User: The target is the copper chaperone NosL from Cytophagales: MKYPINLSIFILIFLFSCTPKPQPINYGEDGCHYCKMTIVDSRYAAEAVTSKSKVYKFDAVECLLNFINENGDTEFSLKLISPFDSEGLTSAESCVYLRTPELPSPMGEYLNGLSDHEFAEELQEKHGGEIYTWNELLKKFGSLPEMNIN

The starting nanobody, numbered sequentially: QVQLVESGGGLVQAGGSLRLSCAASESISNFAEVGWFRQAPGPEREFVATIIWSVDFIYYRNSVKGRFTISRDNAKNTVYLQMNNMKPEDTAVYYCAAREKFPGRGGHAQIYWGQGTQVTVSS

Co-folded model of the target and the binder:
């Protein structure tokens, strides 16, 4: 190797320090950045990490979507969901989103993020509604029709 | 004001059973869902089980599925949590929670909380 081993170690350490990282959500203590409510329910929680490593936490998928729409100039490195059907944060892009008036959500859009795509189809068959990919939801969220509940 | 009163907490040996009750001050059909959360020693509160009222949808946290059963008695305005095959990790304060019906787009559906009831599972 033509370069000293100390230079290689320095480069590796520097790269780790620049990588944006998610933070766990402390349910019952952390507040939603968008709606200001305490985040208590992992079935709906979400998180965004900017390219500058700023972490924003949300109590609903709707809050994450609204935040992204209102901050169109912000570069996000990570968009994460704590899905309805599993524990822990996962990529929002890897989930599907069932929108149905039969399964409520905290902010009244009836969005339920699901990591198990077959389970999402099972819920849709039973309860109705539409399934979106993350990219479809990003494009359509501001134009989705209001749901009437009786 | 909506009031939720939990009862039935206590000490149980591992493998044992306990039944929690949550009595509501009004009809439980007035809510979008009624269910249970728990908080172990420490700051984290976690979802346990729920009934979504209008469609009778029941959902459980994976770690309790098959051991816990949520049920209701509309005549008594009461929701129950039957906890079987209990484990030390089930030790927590259990909270009844009722989410109000949604007010429409842009509104936040408030959660009403009970006072909590202590459940302790000895090994």
């Amino acid at each position: 190797m033509k370069y000293p081993i100390n230079l290689s170690i320095f480069i590796l350490i520097f790269l780790f320090s620049c990588t944006p990282k998610p933070q766990p959500i402390n349910y019952g203590e952390d507040g939603c950045h968008y709606c200001k409510m305490t985040i208590v329910d992992s079935r709906y929680a979400a998180e965004a990490v900017t390219s500058k490593s700023k972490v924003y936490k949300f109590d609903a998928v709707e809050c994450l979507l609204n935040f992204i729409n209102e901050n169109g100039d912000t570069e996000f490195s990570l968009k994460l969901i704590s899905p309805f059907d599993s524990e822990g944060l996962t990529s929002a892009e890897s989930c599907v989103y069932l929108r149905t008036p039969e399964l409520p959500s905290p902010m009244g859009e009836y969005l339920n993020g699901l990591s198990d795509h077959e389970f999402a189809e099972e819920l849709q068959e039973k309860h109705g509604g539409e399934i979106y990919t993350w990219n479809e939801l990003l494009k359509k969220f501001g134009s989705l029709p209001e749901m009437n509940i009786n | 004001q909506v009031q939720l009163v939990e009862s039935g907490g206590g000490l149980v040996q591992a493998g044992g059973s306990l039944r929690l009750s949550c009595a509501a001050s009004e009809s439980i059909s007035n809510f979008a869902e009624v269910g249970w959360f728990r908080q172990a020693p420490g700051p984290e509160r976690e979802f346990v089980a729920t009934i979504i009222w209008s469609v009778d949808f029941i959902y459980y946290r994976n770690s309790v599925k098959g051991r816990f059963t949520i049920s209701r008695d509309n005549a008594k305005n009461t929701v129950y949590l039957q906890m079987n095959n209990m484990k030390p990790e089930d030790t927590a304060v259990y909270y009844c929670a009722a989410r109000e019906k949604f007010p429409g787009r842009g509104g936040h559906a408030q959660i009403y909380w009970g006072q909590g009831t202590q459940v302790t599972v000895s090994s």

Advisor: Every structure and binding effect here comes from computation, not experiment.

User: Binder Phe57 touches target Phe84, Leu103, Leu123 and His127, while binder Tyr59 meets target Phe84 and Phe119. With F57L/Y59L, which way would binding move?

Advisor: Upward, most likely, making this the baseline. Both leucines touch only target Phe84, while binder Ser54 and Asn62 gain hydrogen bonds to target Glu102 and Glu87. Smaller side chains may let CDR2 settle better.

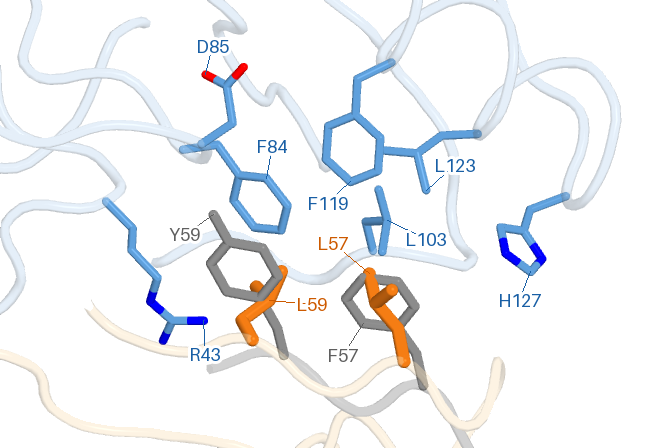
F57L/Y59L near target Phe84 and Leu103, with old side chains gray, new ones orange and target residues blue. The close-ups each come from a single predicted structure, whose polar contacts are dashed; the text counts only contacts that most of the models share.

User: Binder Ser54 hydrogen-bonds to target Glu102's backbone, binder Leu59 touches target Phe84, and binder His108 meets target Met37 and Met107. Does S54R/L59F/H108W gain or lose affinity?

Advisor: It is predicted to lose a great deal, with no reliable docking. Three larger side chains may crowd the interface.

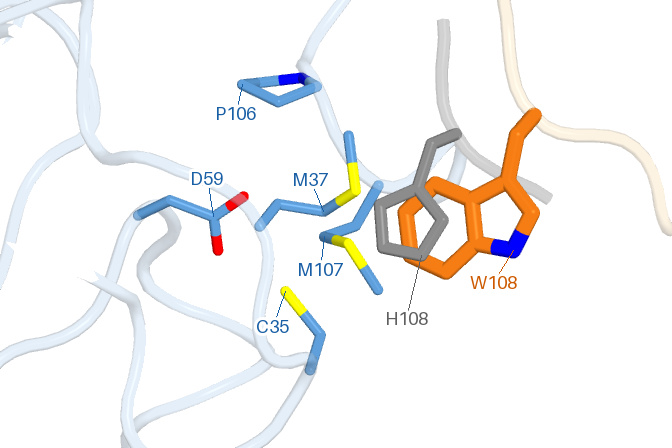
H108W overlaid on the earlier pose, near target Met37 and Met107.

User: Binder Val55 rests against target Glu102 and His127. Does V55L make a better or worse binder?

Advisor: A worse one, by prediction. Leucine adds target Leu103, but binder Leu57 leaves target Phe84, so the extra length may displace its neighbor.

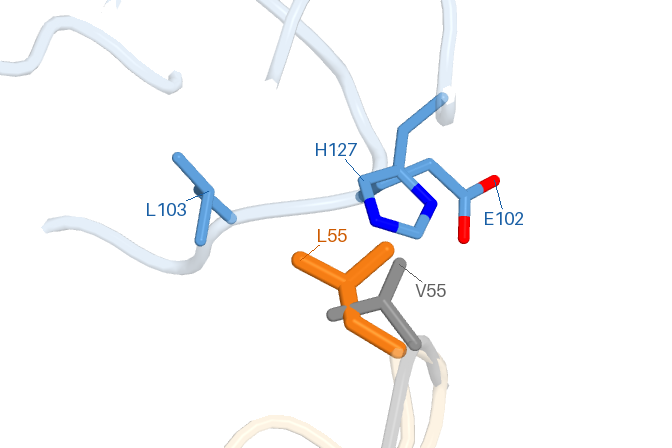
V55L beside target Glu102, Leu103 and His127.

User: In CDR3, binder Arg105 pairs with target Glu109 and hydrogen-bonds to the target backbone at Leu144 and Pro145. Is R105K harmful or helpful?

Advisor: Harmful, in the model. Lysine keeps the charge but holds no lasting contact, probably because it lacks arginine's broad array of hydrogen-bond donors.

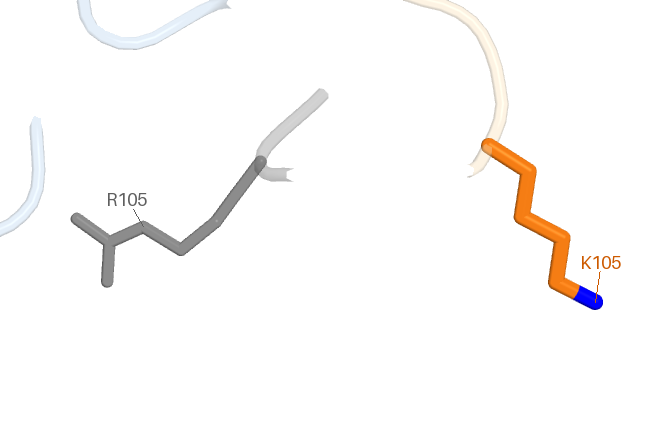
R105K, with the old binder on the new pose and no target residue close enough to draw.

User: Suppose S54N replaces the binder serine bonded to target Glu102's backbone. Where would binding go?

Advisor: Probably nowhere. Asparagine only grazes target Pro101 and Glu102, while binder Arg61 regains a salt bridge to target Glu87. The serine's bond seems dispensable.

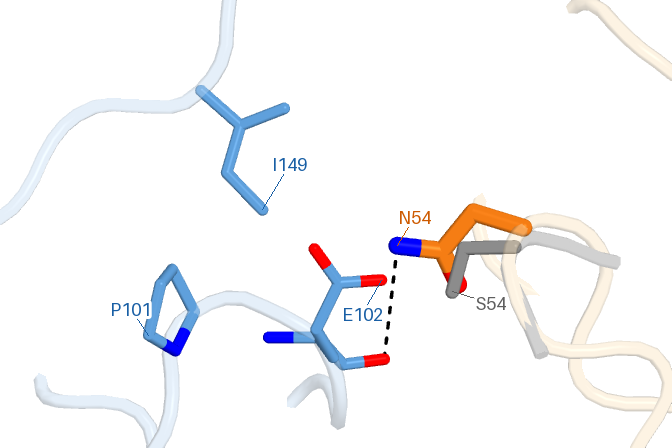
S54N near target Pro101 and Glu102.

User: Binder Arg99 pairs with target Asp41, binder Ser54 bonds to target Glu102, and binder His108 touches the two target methionines. How does affinity fare with S54R/R99P/H108N?

Advisor: Predicted affinity falls sharply, and no dependable pose emerges. Proline cannot form that salt bridge and may distort CDR3, though the swaps can't be judged separately.

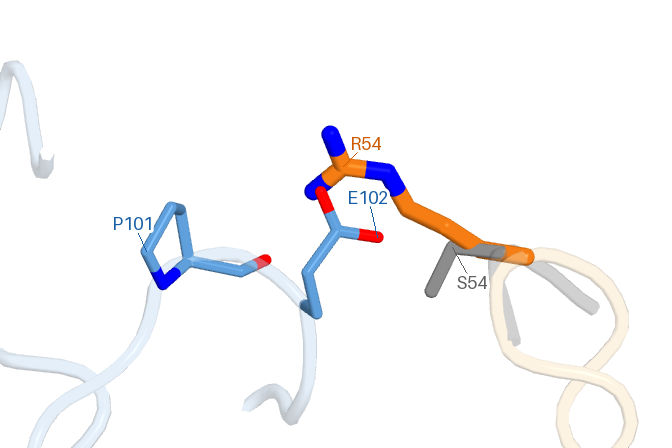
S54R overlaid on the earlier pose, near target Pro101 and Glu102.

User: Binder Leu59 sits against target Phe84. Is the binder better or worse with L59Y?

Advisor: Far worse in the prediction, with no convincing complex. Tyrosine docked in the starting design beside binder Phe57, so its fit may depend on that neighbor.

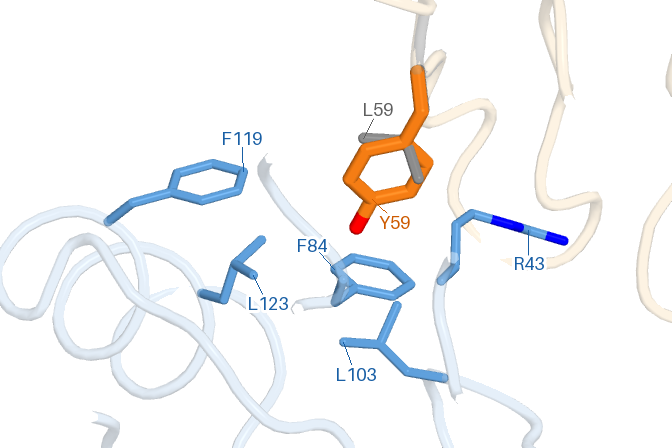
L59Y overlaid on the earlier pose, near target Phe84 and Phe119.

User: In CDR1, binder Glu33 pairs with target Arg43 near target Asp41, and binder Ser54 bonds to target Glu102. Does E33Y/S54E harm or help?

Advisor: The modelled harm is large, and the pose is uncertain. Removing a salt bridge and placing an acid beside target Glu102 could each contribute.

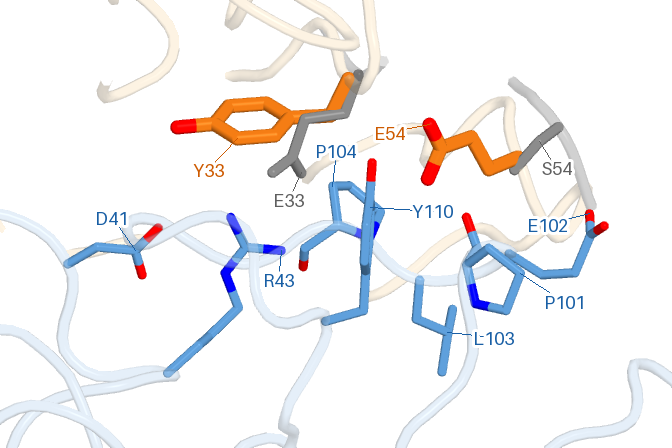
E33Y/S54E overlaid on the earlier pose, near target Arg43 and Glu102.

User: Binder Ile52 lies against target Phe84 and Leu103. Which direction would I52V take binding?

Advisor: Downward, most likely. Valine touches target Pro104 instead, apparently too short to reach the hydrophobic pair.

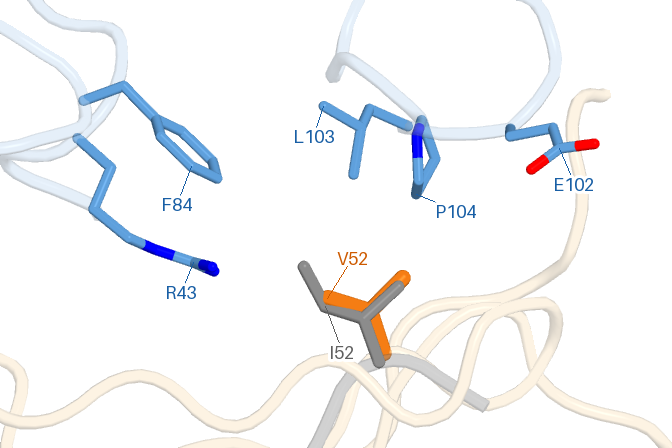
I52V near target Phe84, Leu103 and Pro104.

User: Does S54K, at the binder serine bonded to target Glu102's backbone, gain or lose affinity?

Advisor: It gains predicted affinity and becomes the baseline. Lysine lies along target Glu102 and forms a salt bridge with it, plausibly supplying an attraction that serine and asparagine cannot.

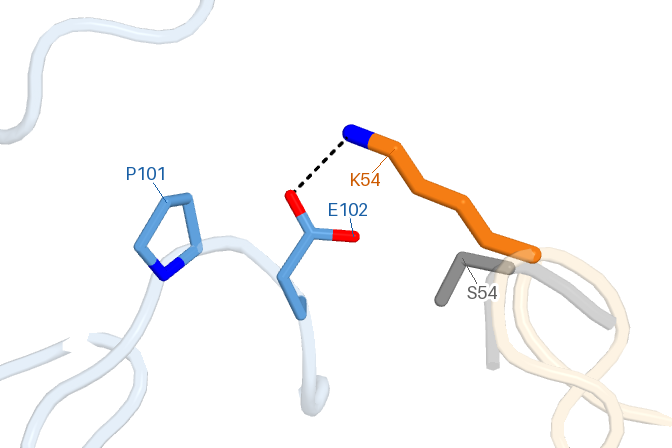
S54K beside target Pro101 and Glu102.

User: Binder Lys54 pairs with target Glu102, binder Leu59 touches target Phe84, and binder Arg105 pairs with target Glu109. Does K54L/L59I/R105N make a better or worse binder?

Advisor: A much worse one, as computed. Binder Ile59 keeps its contact, but Leu54 only brushes the target and Asn105 holds nothing steadily. Losing both salt bridges is a likely cause.

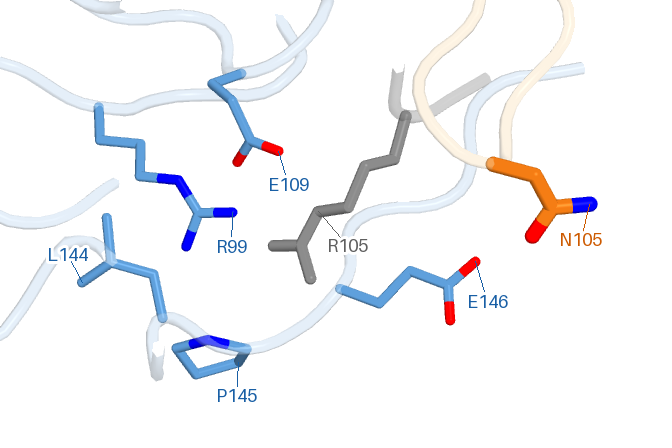
R105N near target Glu109, Leu144 and Pro145.

User: Binder Ile52 touches target Leu103 and Pro104, binder Val55 meets target Glu102 and His127, and binder Ala109 shares a backbone hydrogen bond with target Pro106. Is I52Y/V55L/A109T harmful or helpful?

Advisor: Helpful, by prediction, so all three enter the baseline. Binder Tyr52 hydrogen-bonds to target Arg43 and touches target Phe84 and Leu103. Binder Thr109 keeps the backbone bond, adds one to target Ser105's backbone and meets target Pro104. Binder Leu55 keeps valine's partners, while Arg105 loses its salt bridge. Since V55L hurt earlier, the new hydroxyls may explain the gain.

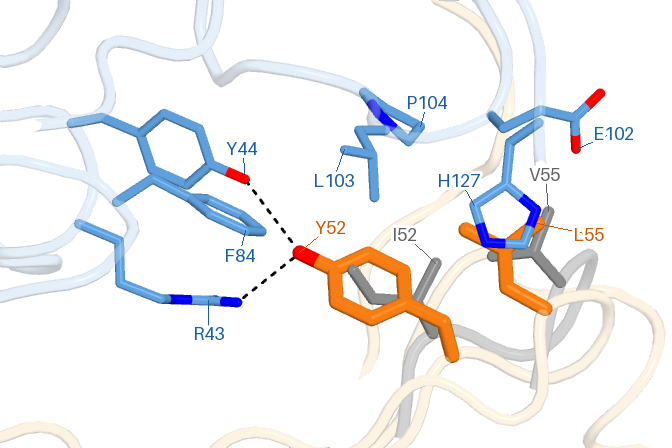
I52Y/V55L near target Arg43, Phe84, Leu103 and His127.

User: Binder Leu55 touches target Glu102 and His127, binder Lys101 skims target Pro104 and Tyr110, and binder Pro103 rests on target Gly108 and Tyr110. Where would L55N/K101Y/P103S move binding?

Advisor: It probably stays flat. Binder Asn55 hydrogen-bonds to target Lys126's backbone, binder Tyr101 and Ser103 make only glancing contact, and binder Lys54 loses its salt bridge. Gains and losses may cancel.

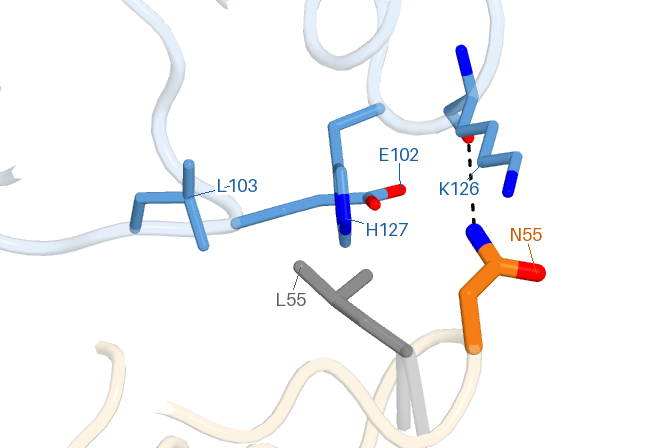
L55N near target Lys126 and His127.

User: Binder Thr50 hardly reaches target Arg43. Does T50S gain or lose affinity?

Advisor: Neither; predicted affinity is conserved. Serine is just as peripheral, so the methyl group seems to matter little.

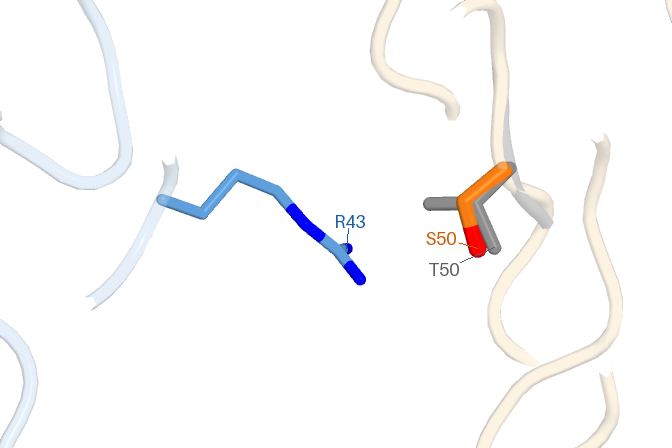
T50S near target Arg43.

User: Binder Glu33 pairs with target Arg43, and binder Lys101 skims target Pro104 and Tyr110. Is E33Q/K101I a better or worse binder?

Advisor: Much worse in the model, without a trustworthy pose. Binder position 101 tolerated tyrosine in another combination, so suspicion falls on the lost negative charge.

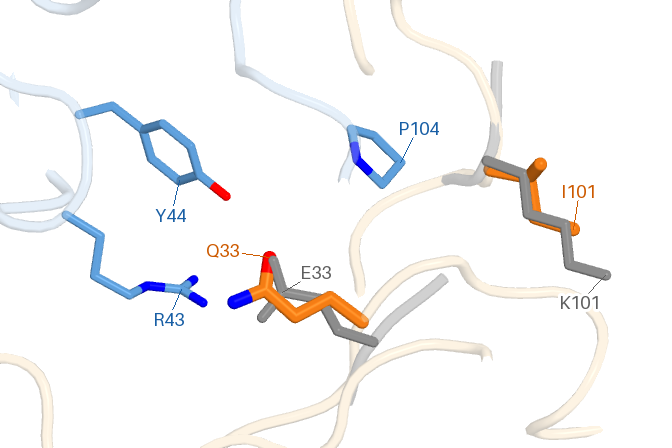
E33Q/K101I overlaid on the earlier pose, near target Arg43 and Pro104.

User: Binder Leu55 touches target Glu102 and His127, binder Leu59 meets target Phe84, and binder Arg99 pairs with target Asp41. Does L55F/L59V/R99D harm or help?

Advisor: It is predicted to do severe harm, leaving no credible docking. Aspartate could repel target Asp41, though the altered CDR2 packing may share the blame.

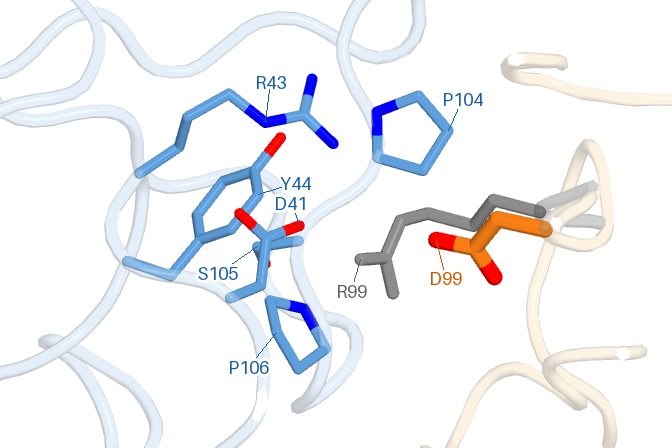
R99D overlaid on the earlier pose, near target Asp41 and Arg43.

User: Binder Tyr52 hydrogen-bonds to target Arg43, and binder Thr109 to target Ser105's backbone. Which way would binding go with Y52I/T109L?

Advisor: Downward, most likely. Both replacements still pack against the target, but those two hydrogen bonds vanish, suggesting that at least one hydroxyl matters.

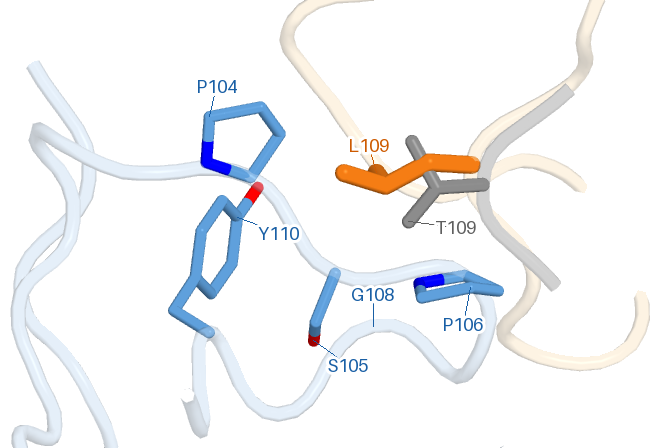
T109L near target Pro104, Ser105 and Tyr110.

User: Which design is best overall, and what does this target want?

Advisor: The best carries I52Y/S54K/V55L/F57L/Y59L/A109T and has a confidently modelled interface, with far better predicted binding than the start: QVQLVESGGGLVQAGGSLRLSCAASESISNFAEVGWFRQAPGPEREFVATIYWKLDLILYRNSVKGRFTISRDNAKNTVYLQMNNMKPEDTAVYYCAAREKFPGRGGHTQIYWGQGTQVTVSS

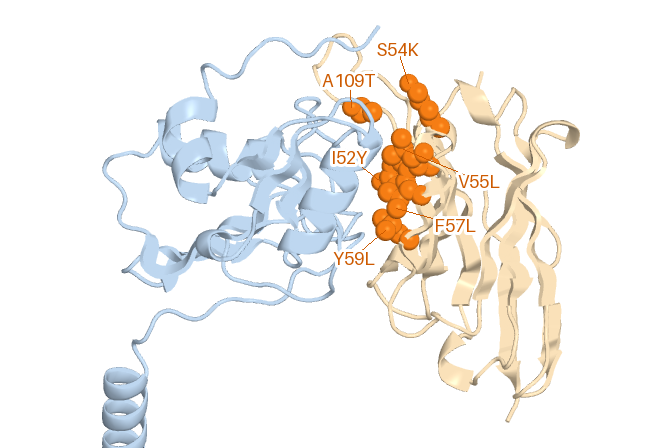
The final complex, with the target pale blue, the binder pale orange and changed side chains as orange spheres.

The predictions favor complementary charges: binder Glu33 facing target Arg43, binder Arg99 facing target Asp41, and binder Lys54 facing target Glu102. Only the lysine's benefit is shown by a single swap.

Around target Phe84, Leu103 and Leu123, they favor leucines at binder positions 57 and 59, with tyrosine at 52 combining packing and a hydrogen bond to target Arg43. In CDR3, binder Thr109 suits the backbone of target Ser105 and Pro106, while binder His108 covers target Cys35, Met37 and Met107. Binder position 50 tolerates serine, and 55, 101 and 103 show some latitude.

The predictions argue against valine at binder position 52, an aromatic at 59 beside Leu57, and combinations that remove the native charge at 33 or 99. They also disfavor replacing binder Arg105, although its salt bridge is absent from the final model.